# Mutating a minibinder against a CdiA tRNA nuclease domain

The target is a tRNA nuclease CdiA C-terminal domain-containing protein from Leptogranulimonas caecicola, possibly just one domain of it: MGVDIFTDKDTRLDQLSREDYDRIARFAELHDPEWLSRGILPTIDYRYTSREEIEHSMDSVNLSTIDFLRDEGFKITPRPPHAIGKNGKVLDGVTNPDIYINNSEIWEIKHRAASNPGRKNGKLTFVYNSLHGGKKNFRNVYDPDKKIGTGPADKIRIILDVGPHEINATNKEIEDYIKKEMKFNNIDEVLVIYPDKSLGFYKK

The starting design is a 74-residue minibinder: MTEFQQLMERVVELLKREGGFDEEARLLREYAESGDKMGALKTMLDVKNRISVEHHFEFKAHLREFLDIAERNQ

Structure prediction before any mutation:
């Protein structure tokens, strides 16, 4: 029986830091300094869009989440803000999740707004609304290379960025609520950024 | 078996669970046998950029353990 590495405090402490990258650089300087010159820091791959285009779109709230995940060691490739077809027009009935992680996994980002009340009528409304609404973006996924919809995604993957403002729930209460709503909404994977910036990963 | 060799076995086991990293697993076993820590590091950094979110955190923990071992044995 495997242990879920995101279910306790030790899992959350395993995030790479800038200090970890400095340690890698020091080791490489001693053993192969010419290799080190290639750079080792994670980057954002802007092959489909630009930071400026995202800043001027409805996806601008995602930039802080993207920057944070890049800093945590993920390779992030933002997807285009709009599902533009070969004719230059927005495709009808095509959905468009926000990013690729490591050039393969398609993820939707949900960022909690400052106006969100946290808890209402016993529900963590950000989580409830994000998983219910976010899954809809996987119904007919845009392929930015072919410029078409490709039908339902193989996996529904949602990032929940809870944000810094008070939510009136502990990380454990948030975790338990996420797991419940994942089952109810048939969400395959969730990556959560908690208010304290620790990360949780949950798989159905 | 050395600490380094033991760690490489755990990394190889993780790569087998992930799938699609057969060449990297082969290289890490070779580097473990030869004691080539720099070869192992290069291979692990390439994996870091390609591994799924599911296995990313366990992989990062192994990379930190690699650095701990390397620093103790300088």
């Amino acid at each position: 029986m495997g242990v879920d590495i995101f279910t306790d405090k030790d899992t959350r402490l395993d995030q790479l830091s800038r200090e970890d990258y400095d340690r890698i650089a020091r080791f490489a300087e001693l053993h192969d300094p010419e290799w080190l010159s290639r750079g080792i820091l994670p980057t954002i791959d802007y092959r489909y869009t630009s930071r400026e285009e995202i800043e001027h779109s409805m996806d601008s709230v995602n930039l802080s989440t993207i920057d944070f995940l890049r800093d945590e060691g993920f390779k992030i490739t933002p997807r285009p803000p709009h599902a533009i077809g070969k004719n230059g027009k927005v495709l009808d009935g095509v959905t468009n999740p926000d990013i690729y992680i490591n050039n393969s996994e398609i993820w939707e980002i949900k960022h909690r707004a400052a106006s969100n009340p946290g808890r209402k009528n016993g529900k963590l409304t950000f989580v409830y609304n994000s998983l219910h609404g976010g899954k809809k973006n996987f119904r007919n996924v845009y392929d930015p290379d072919k410029k078409i919809g490709t039908g339902p995604a193989d996996k529904i993957r949602i990032i929940l960025d809870v944000g810094p403002h008070e939510i009136n729930a502990t990380n454990k209460e948030i975790e338990d609520y996420i797991k419940k709503e994942m089952k109810f909404n048939n969400i395959d994977e969730v990556l959560v950024i908690y208010p304290d910036k620790s990360l949780g990963f949950y798989k159905k | 078996m050395t600490e380094f060799q033991q760690l490489m076995e755990r990394v190889v086991e993780l790569l087998k669970r992930e799938g699609g990293f057969d060449e990297e697993a082969r290289l890490l076993r070779e580097y473990a046998e030869s004691g080539d820590k720099m070869g192992a590091l290069k291979t692990m950094l390439d994996v870091k950029n390609r591994i799924s979110v599911e296995h990313h955190f366990e992989f990062k923990a192994h990379l930190r353990e690699f650095l701990d071992i390397a620093e103790r044995n300088q």

The binder's third helix lies against target Ile24, Phe27 and Trp35. Its fourth helix runs from a hydrophobic patch around target Phe74, Leu191 and Phe201 to the charged Asp20 and Arg23.

Nothing here is measured in a lab: every structure and every effect on binding is a computed prediction. Each design mutates the best binder so far, called the template, and is compared with it.

## Along the third and fourth helices

After p.Leu67Trp, how does predicted binding compare with the template's?

It is comparable, and the template stays. Binder Leu67, in the fourth helix, rests against target Arg23 and Ile24, whereas tryptophan finds no stable partner. Binder Asp68 also loses its salt bridge to target Arg23, so the prediction tolerates some loosening here.

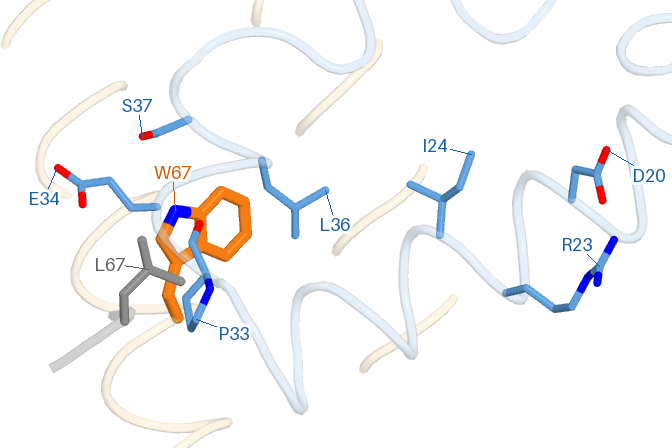
p.Leu67Trp near target Asp20, Arg23 and Ile24, with the old side chain gray, the new one orange and target residues blue. Here and below, any dashes link polar atoms that lie close in one sampled model; the text counts only contacts that most of the models share.

Is the p.His56Arg design predicted to retain the template's affinity?

No, it retains less and is dropped. Like the histidine, arginine at this fourth-helix position touches target Gly73 and Phe74, and it adds hydrogen bonds to the backbone of Glu72 and Gly73. Binder Phe57, however, trades target Phe74 for Phe201. A flexible, charged chain may suit this surface less than a ring does.

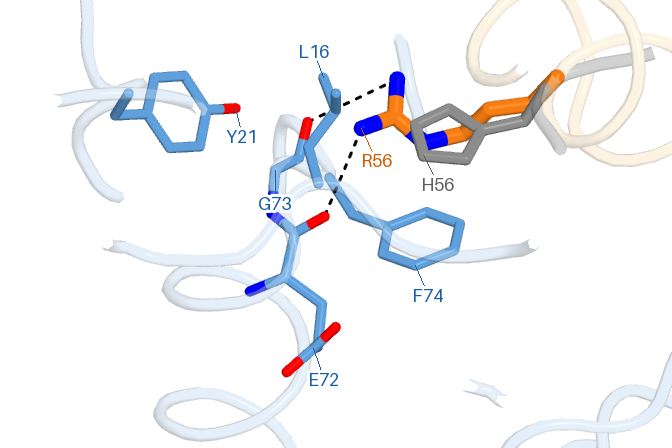
p.His56Arg beside target Glu72, Gly73 and Phe74.

What does p.Lys37Arg do to predicted affinity?

It leaves it about unchanged, so lysine stays. Binder Lys37, in the third helix, only grazes target Phe27. Arginine keeps the positive charge and lies more fully against the ring, without evident benefit.

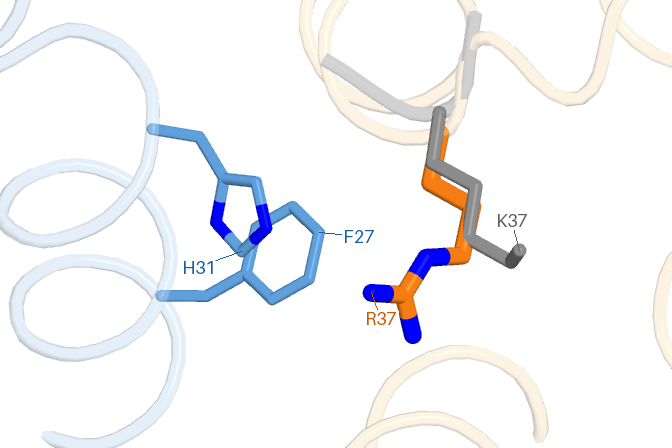
p.Lys37Arg near target Phe27 and His31.

Is predicted binding increased, decreased or unchanged by p.Met38Glu + p.Phe66Lys + p.Gln74Tyr?

Decreased, and the set is discarded. Binder Met38, in the third helix, nestles among target Phe27, Ala28, His31, Asp32 and Trp35, while binder Phe66, in the fourth, meets Phe27. Neither charged replacement holds a contact, nor does tyrosine at the binder's tail, where glutamine brushed target Leu30. The binder shifts, and its Lys42 loses the salt bridge to target Asp32. Putting charges against an aromatic surface is a plausible cause, though no mutation is isolated.

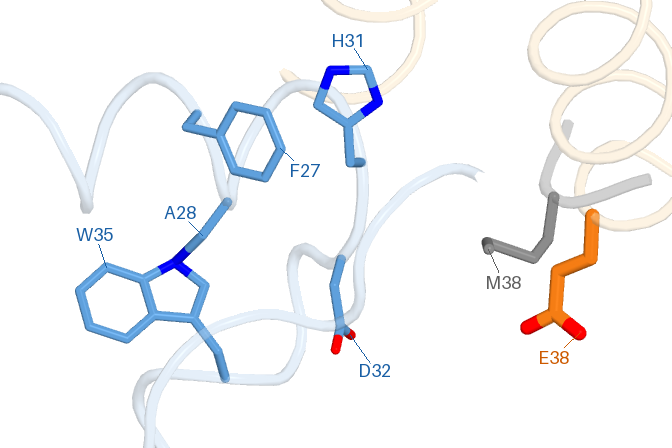
p.Met38Glu by target Phe27, His31, Asp32 and Trp35.

How would p.Leu41Tyr change the modelled interaction?

It likely wouldn't change its strength, and the template stands. Binder Leu41, in the third helix, touches target Ile24 and Phe27. The larger tyrosine meets target Phe6 instead as the binder repositions. Binder Met38 loses part of its seat while Lys60 gains a salt bridge to target Glu72, so losses and gains may cancel.

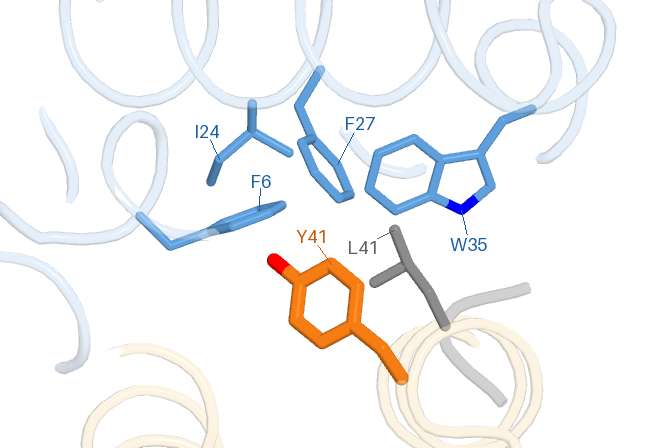
p.Leu41Tyr with target Phe6, Ile24, Phe27 and Trp35.

## The hydrophobic patch and its surroundings

Would p.Phe57Val be worth keeping for binding?

No, predicted binding declines. Binder Phe57 reaches from the fourth helix to target Phe6, Phe74, Leu191 and Leu199. Valine loses all of these and merely skims target Asp14. It is hydrophobic too, but apparently too short to fill the space.

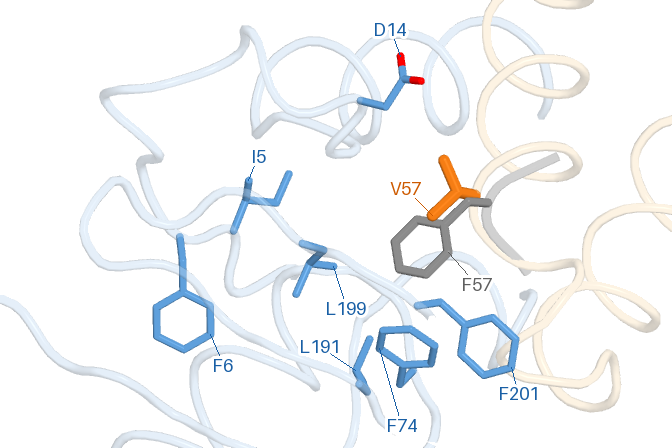
p.Phe57Val among target Phe6, Phe74, Leu191 and Leu199.

With p.Asn49Phe + p.His55Asn + p.His56Phe, how does the binder compare with the template?

It is predicted to bind comparably, so none is adopted. In the third helix, binder Phe49 leans on target Lys75, which asparagine hardly reached. In the fourth, position 55 has no lasting contact either way, while Phe56 keeps histidine's contacts with target Gly73 and Phe74 and adds Glu72. A ring seems acceptable at 56, though the combination could hide opposing effects.

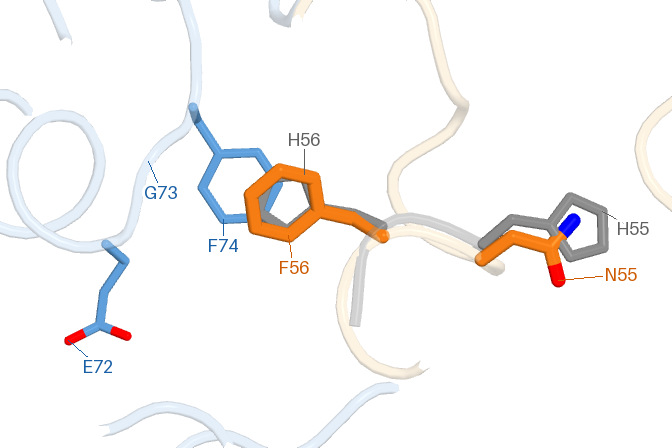
p.His56Phe and p.His55Asn near target Glu72, Gly73 and Phe74.

Does p.Leu45Ile + p.Val53Ile + p.Leu67Phe leave more, less or the same predicted affinity?

Less, and the template stays. Binder Val53, at the start of the fourth helix, fits among target Phe74, Ile101, Trp107, Leu191 and Phe201. Isoleucine loses Leu191 and a backbone hydrogen bond to target Glu105. Binder Ile45, in the third helix, keeps target Trp35 but loses Ile24, while binder Phe67 adds target Phe27. All remain hydrophobic, so shape may be the trouble, but no single mutation can be blamed.

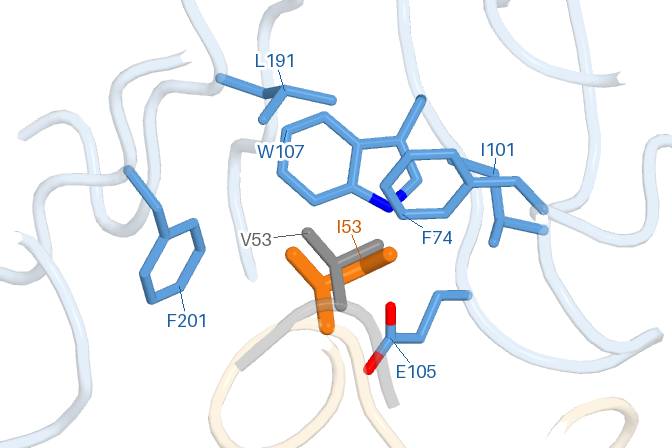
p.Val53Ile among target Phe74, Ile101, Trp107, Leu191 and Phe201.

## The face around target Phe27 and Trp35

What is p.Met38Phe + p.Arg50Glu + p.Phe66Gln expected to do to affinity?

It leaves it much the same and is not kept. Binder Phe38 preserves methionine's partners, including target Phe27 and Trp35, suggesting that another large nonpolar side chain fits. Binder Glu50, in the third helix, hydrogen-bonds to target Asn103, where arginine only brushed Asn102. Binder Gln66 gives up target Phe27, a contact that seems dispensable in this combination.

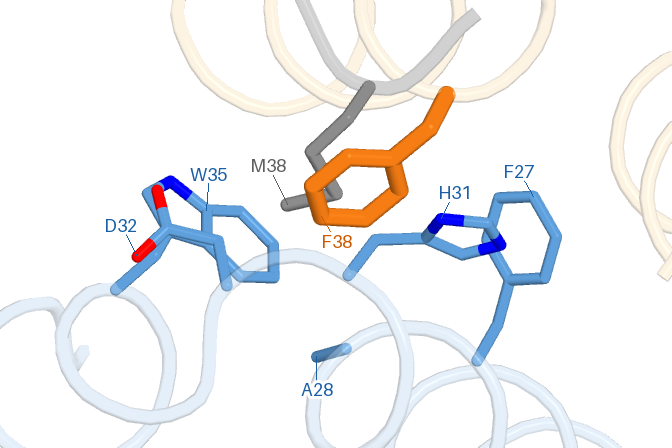
p.Met38Phe against target Phe27, Ala28, His31 and Trp35.

Does p.Lys37Glu increase, decrease or preserve predicted binding?

It increases it, and this design becomes the template. The contacts don't explain why: glutamate grazes target Phe27 just as lysine does, and binder Arg64 even loses a hydrogen bond to the backbone of target Leu13. Since arginine at 37 makes no difference, reversing the charge may be what helps.

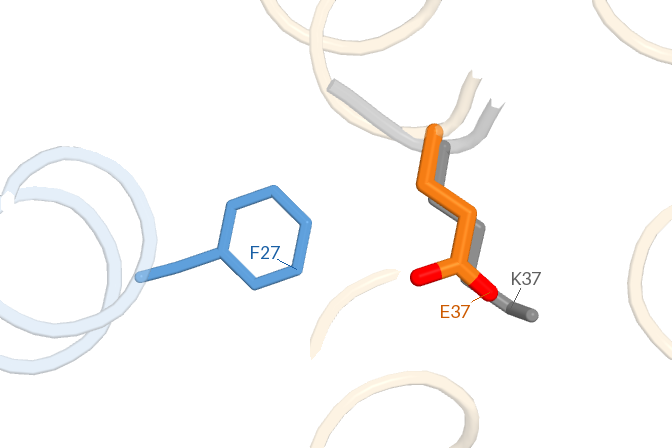
p.Lys37Glu near target Phe27.

How would p.Leu45Ala alter the predicted interaction?

It would strengthen it, and the mutation is carried forward. Binder Leu45 touches target Ile24, Trp35 and Ile40 in the template, and alanine keeps Trp35 and Ile40. Around it, binder Leu41 gains target Trp35, Lys42 settles against target Asp32, and Lys48 hydrogen-bonds to the backbone of target Ile40. Less bulk may let the third helix seat more snugly.

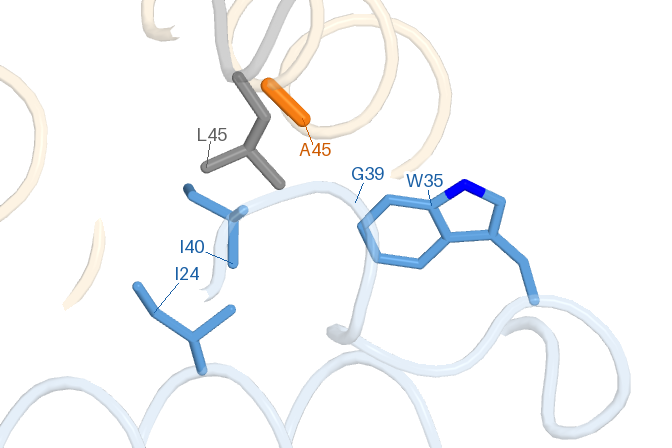
p.Leu45Ala beside target Ile24, Trp35 and Ile40.

## The polar rim and the binder's body

If p.Leu27Lys + p.Glu54Ser + p.His56Phe were adopted, would binding benefit?

No, it is predicted to decline, and the set is dropped. Binder position 27, in the second helix, has no steady target contact with either residue. In the fourth helix, Ser54 keeps target Phe201 but gives up both glutamate's salt bridge to target Lys203 and its unfavorable closeness to Glu189. Binder Phe56 adds target Gly73 to Phe74. These mixed changes single out no cause.

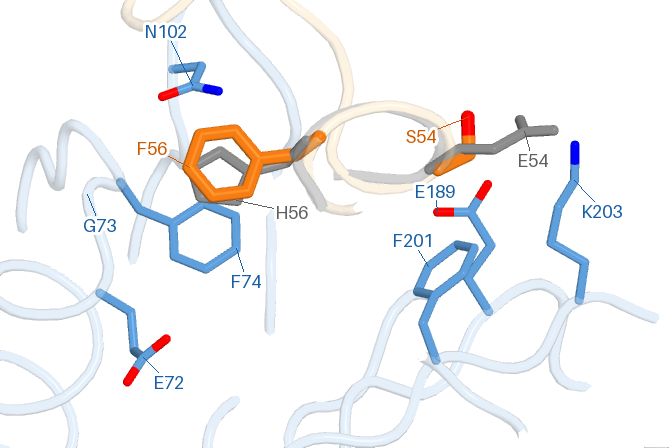
p.Glu54Ser and p.His56Phe with target Gly73, Phe74, Glu189, Phe201 and Lys203.

Following p.Lys48Glu + p.Ser52Lys + p.His56Phe, how does the binder compare with the template?

It is predicted to bind better and becomes the new template. In the third helix, binder Lys48 hydrogen-bonds to the backbone of target Ile40 and Gly73, whereas glutamate lies against target Tyr21 and hydrogen-bonds to it. In the following loop, binder Lys52 rests on the oppositely charged target Glu105, which serine scarcely touched. Binder Phe56 again covers target Gly73 and Phe74, and Lys60 gains a salt bridge to target Asp20. The credit belongs to the set.

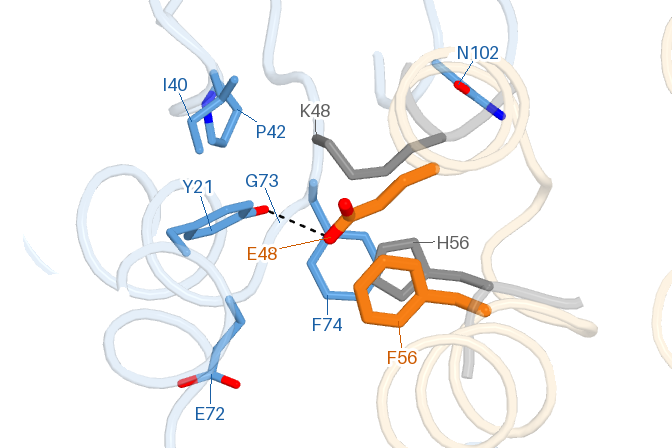
p.Lys48Glu and p.His56Phe with target Tyr21, Ile40, Gly73 and Phe74.

Does p.Leu27Lys alone keep the template's predicted affinity?

No, it retains less, so leucine stays. Neither side chain holds a target contact, leaving the interface no explanation to offer. Leucine may support the binder's own fold, and this mutation may also have contributed to the decline when combined with p.Glu54Ser + p.His56Phe.

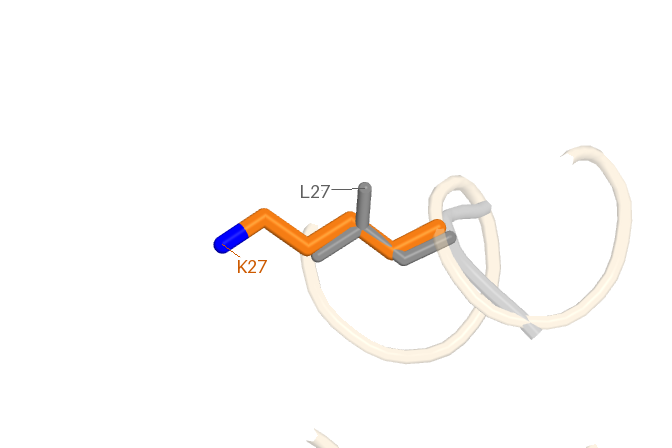
p.Leu27Lys, with no target residue close enough to be drawn.

What does p.Arg64Thr do to computed affinity?

It lowers it, and arginine is retained. From the fourth helix, binder Arg64 forms a salt bridge with target Asp20 and hydrogen-bonds to the backbone of target Gln15. Threonine manages only a hydrogen bond to Asp20, and binder Lys60 loses its own salt bridge there. Both reach and positive charge appear to matter.

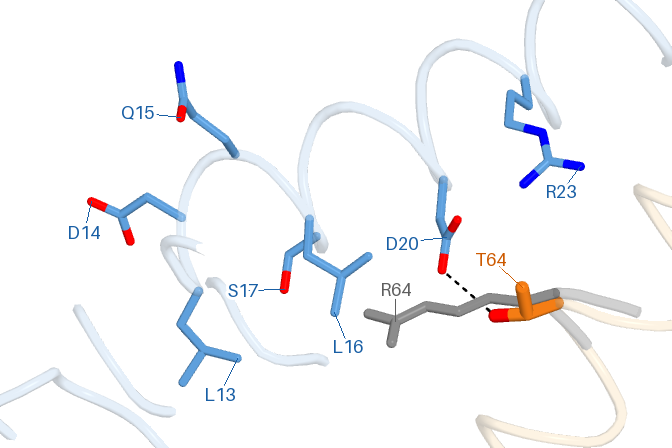
p.Arg64Thr near target Gln15, Ser17 and Asp20.

Is the predicted effect of p.Leu7Ala + p.Asn49His + p.Glu54Ser an increase, a decrease or no change?

An increase, and all three enter the template. Where binder Asn49 made only glancing contacts, histidine lies against target Pro42 and Gly73 and hydrogen-bonds to the backbone of Ile40 and Gly73. Binder Ser54 again keeps target Phe201 while leaving Lys203 and Glu189. Position 7, in the binder's first helix, has no steady target contact before or after. Histidine's new bonds offer a likely explanation, but this design does not separate the mutations.

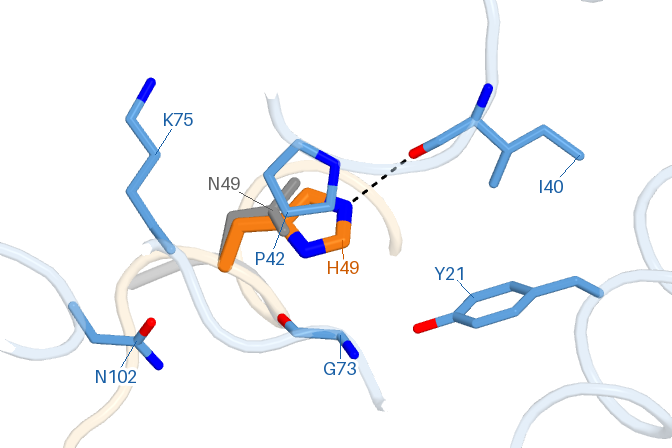
p.Asn49His by target Ile40, Pro42 and Gly73.

How would p.His49Phe change the modelled interaction?

It would weaken it, so histidine stays. Phenylalanine still touches target Pro42 but cannot make the hydrogen bonds to the backbone of Ile40 and Gly73. Binder Val53 also loses target Leu191, and Lys60 its hydrogen bond to target Ser17. The site seems to reward a ring that can hydrogen-bond, consistent with the earlier Phe49 combination bringing no gain.

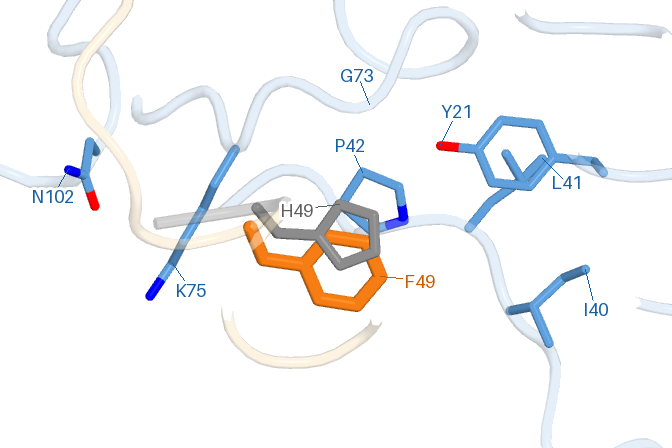
p.His49Phe by target Ile40, Pro42 and Gly73.

## What the target wants from a binder

The best design overall carries p.Leu7Ala + p.Lys37Glu + p.Leu45Ala + p.Lys48Glu + p.Asn49His + p.Ser52Lys + p.Glu54Ser + p.His56Phe. It is predicted to bind far better than the starting design, with a confidently modelled interface.

Its sequence is: MTEFQQAMERVVELLKREGGFDEEARLLREYAESGDEMGALKTMADVEHRIKVSHFFEFKAHLREFLDIAERNQ

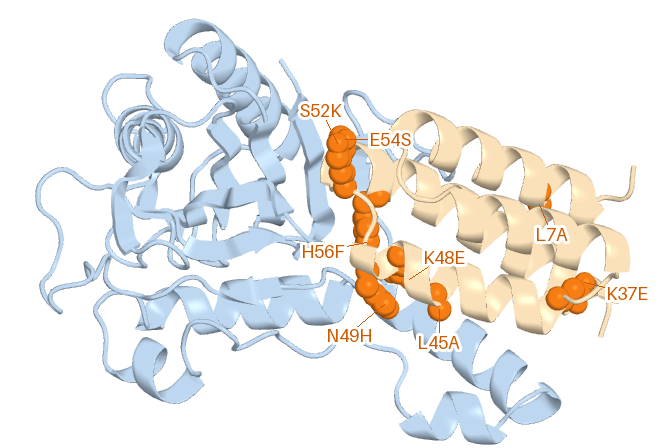
The whole final complex, with the target pale blue, the binder pale orange and side chains that differ from the start as orange spheres.

The predictions favor nonpolar anchors of the right size. Binder Phe57 supplies a large ring near target Leu191, Leu199 and Phe201, with Val53 fitting beside it. Against target Phe27 and Trp35, they favor a large nonpolar residue at binder position 38, a small alanine at 45 and glutamate at 37.

Around these anchors, they favor specific polar partners: binder His49 for the backbone of target Ile40 and Gly73, and Arg64, accompanied by Lys60, for target Asp20. Binder Glu48, Lys52, Ser54 and Phe56 are supported only as parts of combinations, while positions 41 and 67 tolerate larger rings without gain.

The predictions argue against shrinking binder Phe57 or Arg64, putting arginine at 56 or replacing His49 with phenylalanine, and more tentatively against charges at 38 and 66 together. They also disfavor lysine in place of binder Leu27, even though that position lies away from the interface.